The target surface covered here belongs to a vertebrate UPF0565 protein, C2orf69 homolog isoform X1. It is made largely of loops, with some strand and helix, and mixes exposed hydrophobic side chains with charged ones. An 88-residue minibinder lays its first helix across this surface, and its second helix adds contacts at one side. All structures and binding outcomes below come from computation, not measurement.

Target sequence: MAAWVHGFLWLTSHCCCRQTMWCGSGEARVALLRLVGVAGVGACTNDVLVACPVTAESPLRHVVYFPGDIQGYRDEMAASPDSARWQRWSLEETACLLARRFPGRCVWLVRASRMHLHKFSCYDNFVPSNMFGAPEHASGRTAFSHLHRLLSNARAELLGATRDGSEAGDWHSTASGPSGAPPTTDGSRDETSGPVVGEDARSAPELSNVDSVALLRSEEFFSRPRTVTLVGFSKGCVVLNQLLYELAAAQGDATLAPVVGAVRDMYWLDGGHSGGRDTWVTCSDALRQLHTAGVDVRVHVTPYQVCDPMRAWIGKEQRKFISVLQEFGATVTEQIHFEKEASSLENHFRILENF

Starting binder: VRDDDDDEEYRILEELKYIVDEFIIYLEFKIEALEDQLKRERENGDNGDDNDDEIKFLEMMIKIAKELKKFLKKLFRMLKREIERRRR

Structure prediction before any mutation:
């Protein structure tokens, strides 16, 4: 049963190419790997882009990121006039930003399973959503189960790919590398030129020896307390919000309670979506469960979301989210970025560089 | 006290308000893309290329999109006011 059809990546075991892309320089380098169609609950799949740092320490820490609208793979964004302007915040560039923000951590970008009109990230696998990806939150959803299975399977697929790192002949060439991986020892912005596929083709066998991959072999995802940071940006915050509604059930579940315990902190970066409500969690019961779980809450916003007179509910709900958690005595930090600048979509994205 | 007909009317108005808000966001992204494309076409025209028709088309599309966004914002406010009026 050879699966040589065009949709070969539907076969669950072979979505990670031998192409390794690098960002950063010297010891701050990370390898980027695209895992296509990673299985979660039921028949649900998501693409996962992984950044594997060269240097890491035990216990291995993880950042799990949920993109906003527009964000896609660099080549997909470049091919559309609607997204080409925003290539600086492609999934690959965002993975590099997160790797610099969280040094020594594996970064797992979980792509939404549906991009409506090539613009709207729709997280249907985590929370039932309308046509444009606005969520219908409820405590009885399966977002925690999907997160658990998805990242456990992503880890397994990554490790399977590095075990097969002795791939066919092109990877065993003794020729010196092309210009794609110059040695540098500073963390300069030169890595902003982005990953180059052909320049890193010979580094796949070495990937199996970087610290982060070695640690991944010995540490199951979610196996250690307080090793996971969750980051939602814009539309991606709907996933974080859904997880809050599920906390009580997850803490009572033998499989999911360790997943909750693994979360150290959660970052809401400029959360917002249409609909006039339910952009921030304001339910006291859900926020009490967040406080009880001991998760550090990090809130970062810009005027684009919290100062829009047309969408006044966003700022109002964000203030309520903060005030309720503070009344419980929860650890909450808040920053308003670009507060003295005019509201803009560009400053909305720039939060990814400034938080 | 509201009856069943009042509940259905509120649901319809809320759904319309929601849809209108989503199209405002869609137009916001589209206007940004069109303005960026126009900037690039003007730079090409400065280099001697004959692309006046493309520039005129992009200018027209931006104008239409901005006027549509303006109309949708008015509609959104109307829906919001009607929803509040019926709750009283």
């Amino acid at each position: 049963m050879a699966a040589w059809v065009h949709g070969f990546l539907w076969l669950t075991s072979h979505c990670c190419c031998r192409q390794t892309m690098w960002c950063g320089s010297g010891e701050a380098r990370v390898a980027l790997l695209r895992l296509v169609g990673v299985a979660g609950v039921g028949a649900c799949t998501n693409d996962v882009l992984v950044a594997c740092p060269v240097t890491a320490e035990s216990p291995l820490r993880h950042v799990v990121y949920f993109p906003g609208d527009i964000q896609g793979y660099r080549d997909e964004m470049a091919a559309s006039p609607d997204s080409a302007r925003w290539q600086r915040w492609s999934l690959e560039e965002t993975a590099c930003l997160l790797a610099r923000r969280f040094p020594g951590r594996c970064v797992w970008l979980v792509r939404a399973s549906r991009m409506h009109l090539h613009k709207f990230s729709c997280y249907d696998n985590f929370v039932p959503s309308n046509m444009f990806g606005a969520p219908e939150h409820a405590s009885g959803r399966t977002a925690f189960s999907h997160l658990h299975r998805l990242l456990s399977n992503a880890r397994a697929e990554l490790l399977g790919a590095t075990r097969d790192g002795s791939e066919a002949g092109d990877w065993h060439s003794t020729a010196s590398g092309p210009s794609g991986a110059p040695p540098t020892t500073d963390g300069s912005r030169d890595e902003t030129s982005g990953p180059v596929v052909g320049e890193d083709a010979r580094s796949a066998p070495e990937l199996s020896n970087v610290d982060s991959v070695a640690l991944l072999r010995s540490e199951e995802f979610f196996s250690r307390p307080r090793t996971v940071t969750l980051v939602g940006f814009s539309k991606g915050c709907v996933v974080l919000n859904q997880l809050l509604y599920e906390l009580a059930a997850a803490q009572g579940d033998a499989t999911l309670a360790p997943v909750v315990g693994a979360v150290r902190d959660m970052y809401w970066l400029d959360g917002g979506h249409s609909g006039g409500r339910d952009t921030w969690v304001t339910c006291s019961d859900a926020l009490r469960q967040l406080h009880t779980a001991g998760v550090d809450v990090r809130v970062h916003v810009t005027p684009y979301q919290v100062c829009d007179p047309m969408r006044a509910w966003i700022g109002k709900e964000q203030r309520k989210f903060i005030s309720v958690l503070q009344e419980f005595g929860a650890t909450v930090t808040e920053q308003i970025h670009f507060e003295k600048e005019a509201s803009s979509l560009e400053n909305h994205f720039r939060i990814l560089e400034n938080f | 006290v509201r009856d069943d007909d009042d509940d259905e009317e509120y649901r319809i108005l809320e759904e319309l308000k929601y849809i209108v808000d989503e199209f405002i966001i869609y137009l916001e992204f589209k206007i940004e893309a069109l303005e960026d494309q126009l900037k690039r076409e003007r730079e090409n025209g400065d280099n001697g290329d004959d692309n006046d028709d493309e520039i005129k088309f992009l200018e027209m599309m931006i104008k239409i999109a901005k006027e549509l966004k303006k109309f949708l914002k008015k509609l959104f406010r109307m829906l919001k006011r009607e929803i509040e009026r019926r709750r009283r």

Each trial makes a substitution in the incumbent, the best design so far, and is judged against it.

## Trial 1: E14M

Would you expect E14M to help this binder engage the target? No, it is predicted to hinder engagement. Glu14, in the binder's first helix, forms a salt bridge with Arg277 in a target loop. Methionine is uncharged and only grazes that arginine, so the lost charge pairing is the likely cost. Glu14 stays.

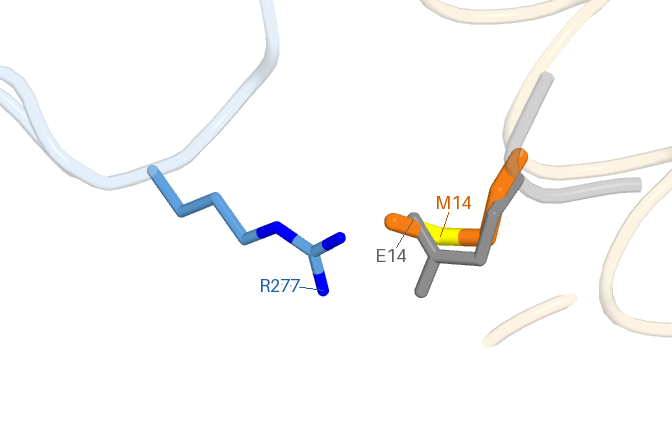
E14M beside target Arg277, with the old side chain gray, the new one orange and the target's residues blue. In every panel, a dashed line is a polar contact in that particular model; the description keeps to bonds found in a majority of the models.

## Trial 2: I83L

Does binding get worse or better with I83L? Most likely neither, by prediction. Position 83 lies in the binder's second helix, and neither isoleucine nor leucine keeps a steady contact with the target. Exchanging similar hydrophobic side chains there appears to matter little, and Ile83 is retained.

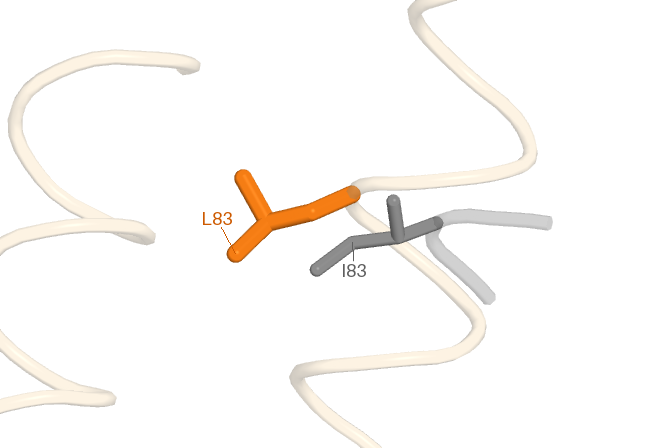
I83L, with no target residue near enough to be drawn.

## Trial 3: F76L

How is F76L expected to compare with the incumbent? Binding is likely to be severely impaired. Phe76, in the binder's second helix, rests against the target's Met310 and Trp313. With leucine, the binder can no longer be placed on the target with confidence. Hydrophobicity alone seems insufficient: this patch may need the broad face of an aromatic ring. Phe76 stays.

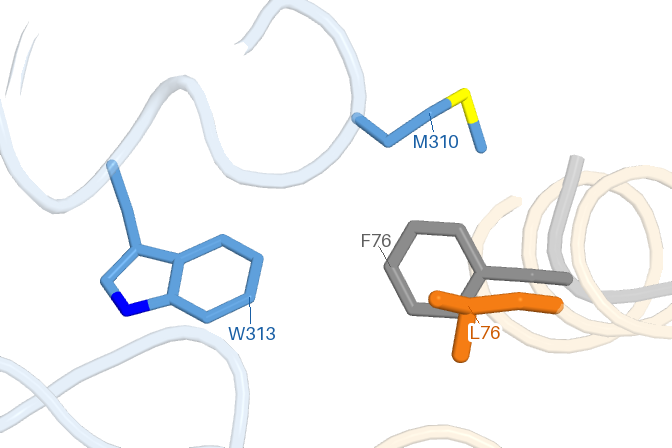
F76L next to target Met310 and Trp313.

## Trial 4: A33K

Does A33K strengthen the binder's hold on the target? No, predicted binding becomes far weaker. Ala33, in the first helix, sits against the target's Asp82. A lysine might in principle pair with that acid, but the variant yields no reliable bound arrangement. The long side chain probably cannot fit where the helix approaches the target loop, and alanine is kept.

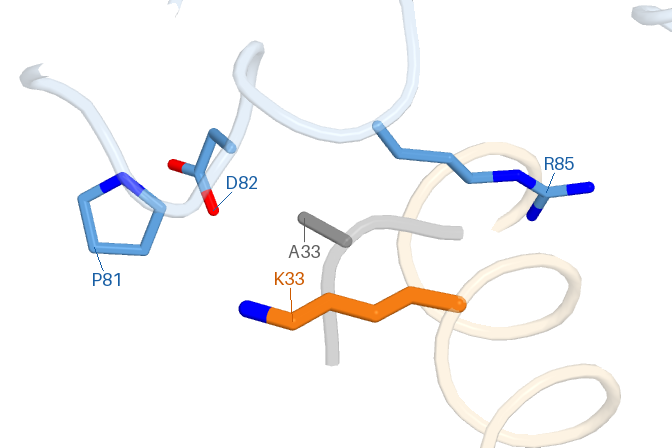
A33K near target Pro81, Asp82 and Arg85.

## Trial 5: I25F

Should I25F help the binder engage the target? No, it is expected to hinder engagement. Ile25, in the first helix, lies against the target's Phe120 and Arg311. Phenylalanine keeps Phe120 but trades Arg311 for Asp69.

Elsewhere, binder Ile19 gains contact with target Phe132, and binder Phe29 with target Asp82. However, binder Tyr18 leaves target Ser274, and binder Glu28 loses its hydrogen bond to target Tyr304. These scattered changes suggest that the larger ring unsettles the helix. Ile25 stays.

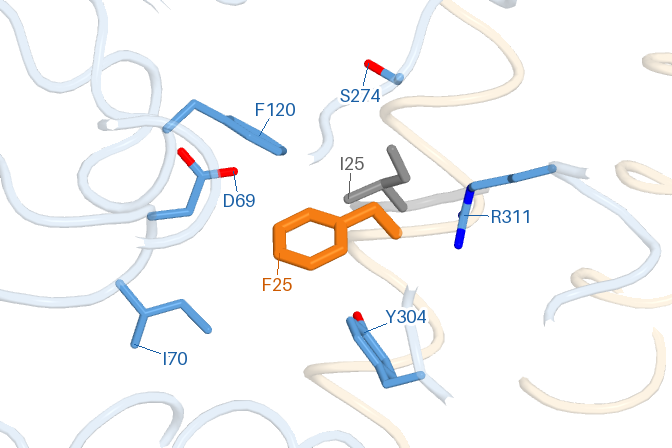
I25F among target residues including Asp69, Phe120 and Arg311.

## Trial 6: E28L

Is binding worse or better with E28L? Worse, most likely, in the model. Glu28, in the first helix, hydrogen-bonds to the target's Tyr304. Leucine touches both Tyr304 and Leu345 but cannot accept a hydrogen bond. The added nonpolar contact apparently fails to repay the lost polar one, so Glu28 remains.

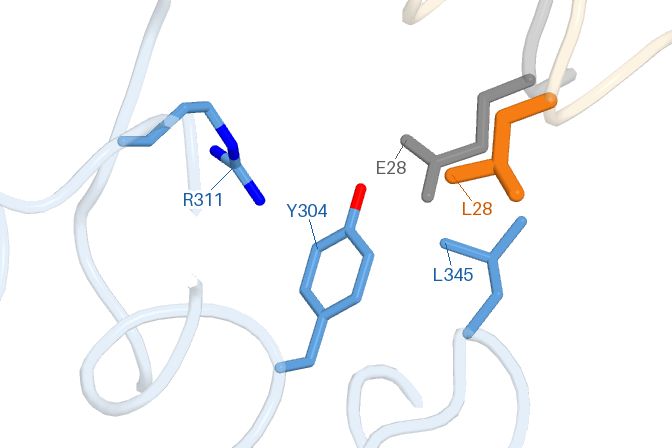
E28L with target Tyr304, Arg311 and Leu345.

## Trial 7: K17L

What is the expected outcome of K17L relative to the incumbent? Binding is likely improved. Lys17, in the first helix, only brushes the target's Gly275 and Gly276, and leucine only brushes Gly275, so the contacts do not explain the gain. Removing a positive charge near a loop that carries Arg277 is one possible reason. K17L is carried forward.

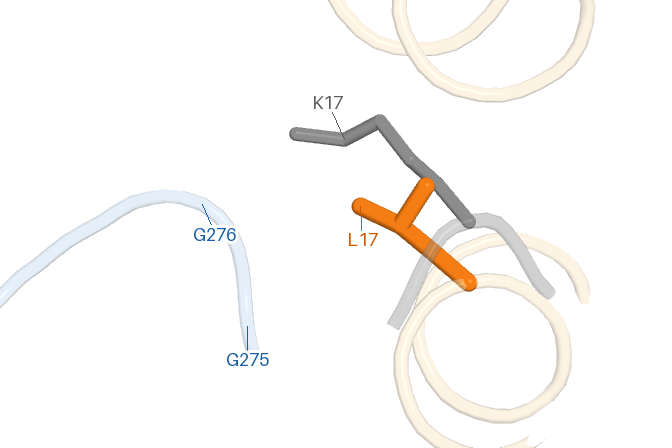
K17L beside target Gly275 and Gly276.

## Trial 8: R87F

Does R87F tighten the binder's grip? No, predicted binding stays roughly where it was. Arg87, at the end of the second helix, lies near the target's Arg277, a like charge. Phenylalanine removes that pairing but finds no lasting partner, while binder Phe29 picks up contact with target Asp69. Any repulsion seems to cost little, and the incumbent keeps Arg87.

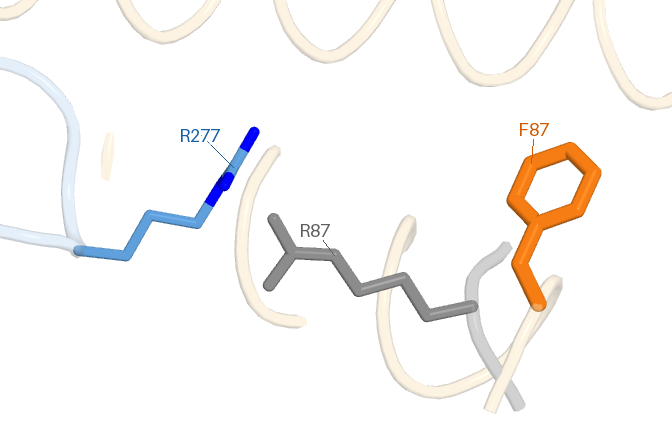
R87F near target Arg277.

## Trial 9: A33V

Would you expect A33V to aid engagement? No, the prediction is that it hinders it. In the current incumbent, Ala33 just skims the target's Pro81 and Asp82. Valine presses on Asp82, and binder Glu28 now sits near the similarly charged target Asp308. As with lysine, bulk is a plausible problem, and valine's branching also suits a helix less well. Ala33 stays.

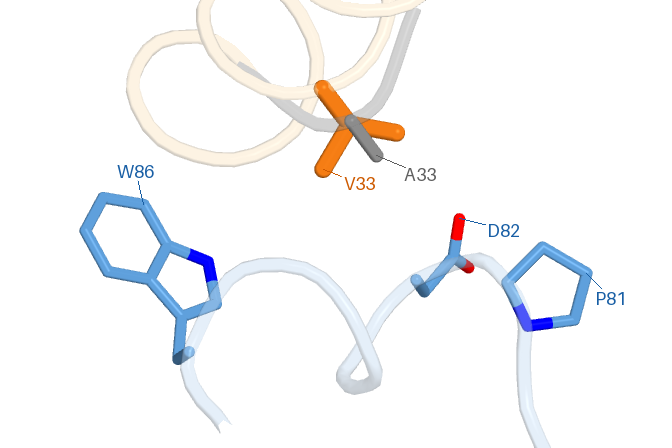
A33V with target Pro81, Asp82 and Trp86.

## Trial 10: A33S

Does binding get worse or better with A33S? Most likely neither is the computed answer. Where alanine makes only glancing contact, serine hydrogen-bonds to the backbone of the target's Pro81. Binder Glu28 again approaches target Asp308, so that approach alone is unlikely to explain valine's result. A small side chain seems to be what this position needs, and alanine is retained.

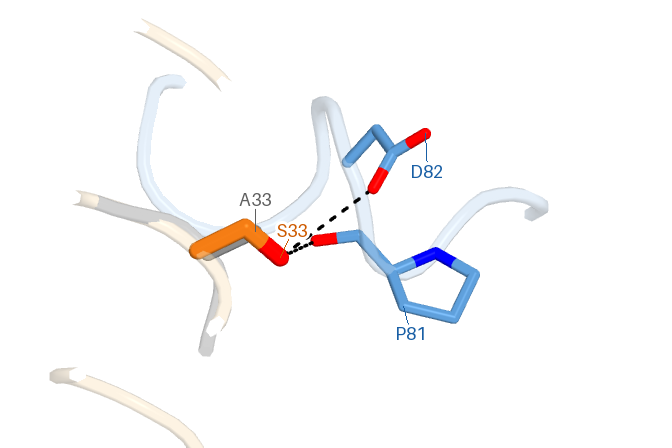
A33S beside target Pro81 and Asp82.

## Trial 11: E32K

How should E32K compare with the incumbent? Predicted binding is likely comparable. Glu32, in the first helix, forms a salt bridge with the target's Arg85 and touches Trp86. Lysine lies against Arg85 despite their like charges and bridges to target Glu346 instead.

Binder Asp21 also loses its hydrogen bond to the backbone of target Gly275, and binder Glu28 loses a salt bridge it has with target Arg311 in this incumbent. With partners of both signs in reach, position 32 appears to tolerate either charge. Glu32 stays.

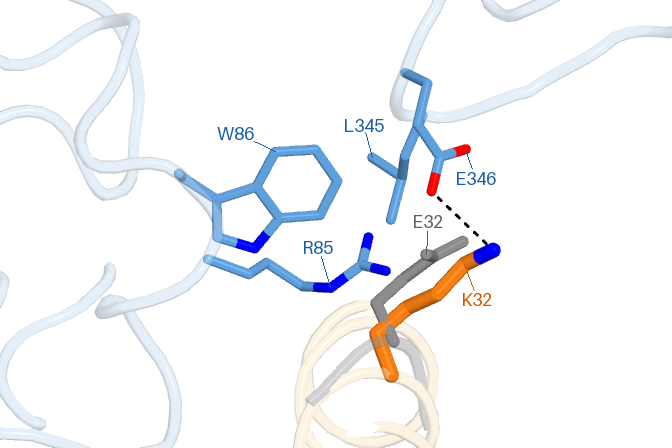
E32K among target Arg85, Trp86, Leu345 and Glu346.

## Trial 12: R87A

Does R87A strengthen the hold on the target? No, modelled binding is about the same. Alanine removes the positive charge near the target's Arg277 and makes no stable contact itself. With large and small replacements both neutral, this end of the binder seems to contribute little. Arg87 remains.

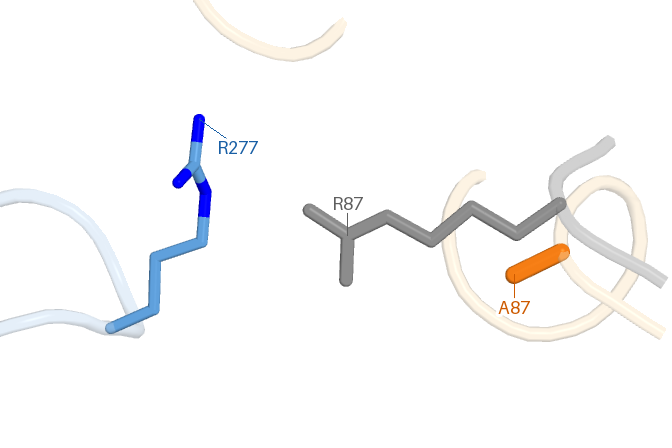
R87A near target Arg277.

## Trial 13: E15D

Would you expect E15D to help engagement? Yes, it is predicted to help. Glu15, in the first helix, has no persistent target contact. The shorter aspartate hydrogen-bonds to the target's Asn130 and lies against Phe132.

Its neighbours adjust too. Binder Tyr18 gains contact with target Gly133, and binder Ile19 with target Phe132. Binder Asp21 moves its hydrogen bond from the Gly275 backbone to Ser274 on the target, while binder Glu22 lets go of Phe132 and Ser274. Since the charge is unchanged, the benefit probably comes from a better fit against the Asn130 loop. E15D joins K17L in the incumbent.

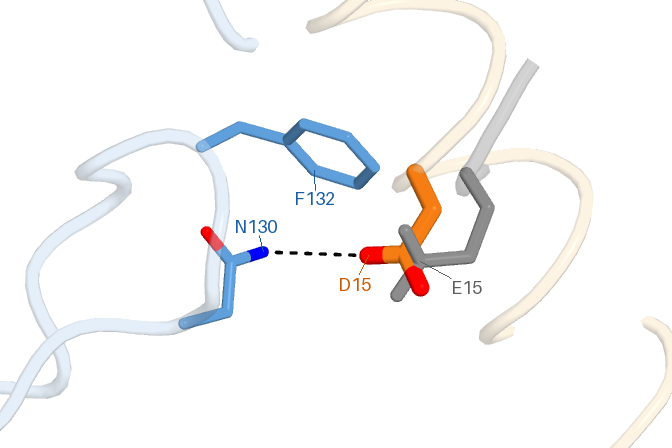
E15D with target Asn130 and Phe132.

## Trial 14: F29I

Is binding worse or better with F29I? Better, most likely, according to the prediction. Phe29, in the first helix, contacts the target's Ile70, Trp86 and Leu345. Isoleucine keeps Ile70 and exchanges the others for Asp82 and Lys119, while binder Glu32 loses contact with Trp86. The smaller hydrophobic side chain may let this stretch of helix settle more comfortably. F29I is carried forward.

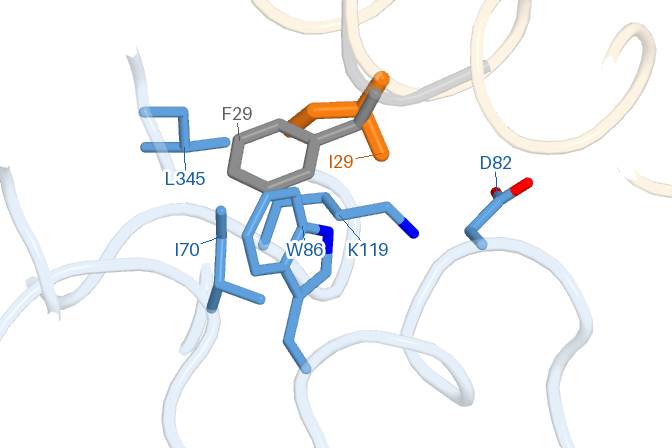
F29I among target Ile70, Asp82, Trp86, Lys119 and Leu345.

## The resulting design

The best design overall carries E15D/K17L/F29I. It is predicted to bind far better than the starting binder, and its interface is modelled with confidence.

Final binder: VRDDDDDEEYRILEDLLYIVDEFIIYLEIKIEALEDQLKRERENGDNGDDNDDEIKFLEMMIKIAKELKKFLKKLFRMLKREIERRRR

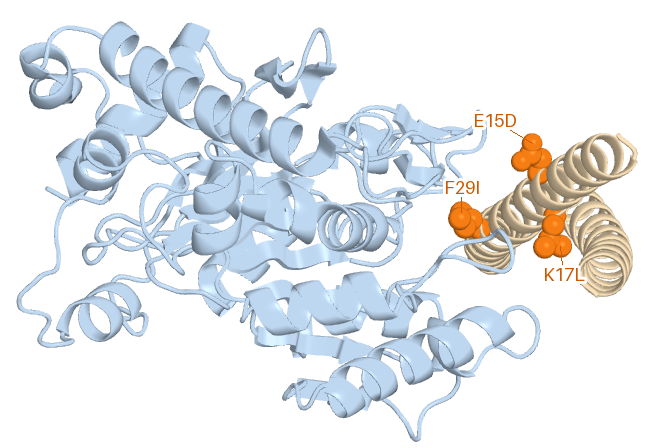
The final complex, with the target pale blue, the binder pale orange and the side chains that differ from the start as orange spheres.

## What this target wants

The predictions favor an aromatic ring at binder position 76, against target Met310 and Trp313. They prefer isoleucine to phenylalanine at both 25 and 29, facing target Phe120 and Ile70 respectively. They also favor an acid at 14 to pair with target Arg277, aspartate at 15 to meet target Asn130, and glutamate over leucine at 28. Leucine is preferred to lysine at 17, for reasons that remain uncertain.

Binder Tyr18, Asp21, Tyr26 and Lys30 also carry the modelled interface, meeting target Phe132, Arg311, Lys119 and Asp82 respectively, though none was varied. Positions 32, 83 and 87 tolerate the substitutions tried.

Above all, the predictions argue against shrinking Phe76 to leucine or crowding position 33, where alanine or serine fits. They also discourage replacing the acids at 14 and 28 with hydrophobic side chains.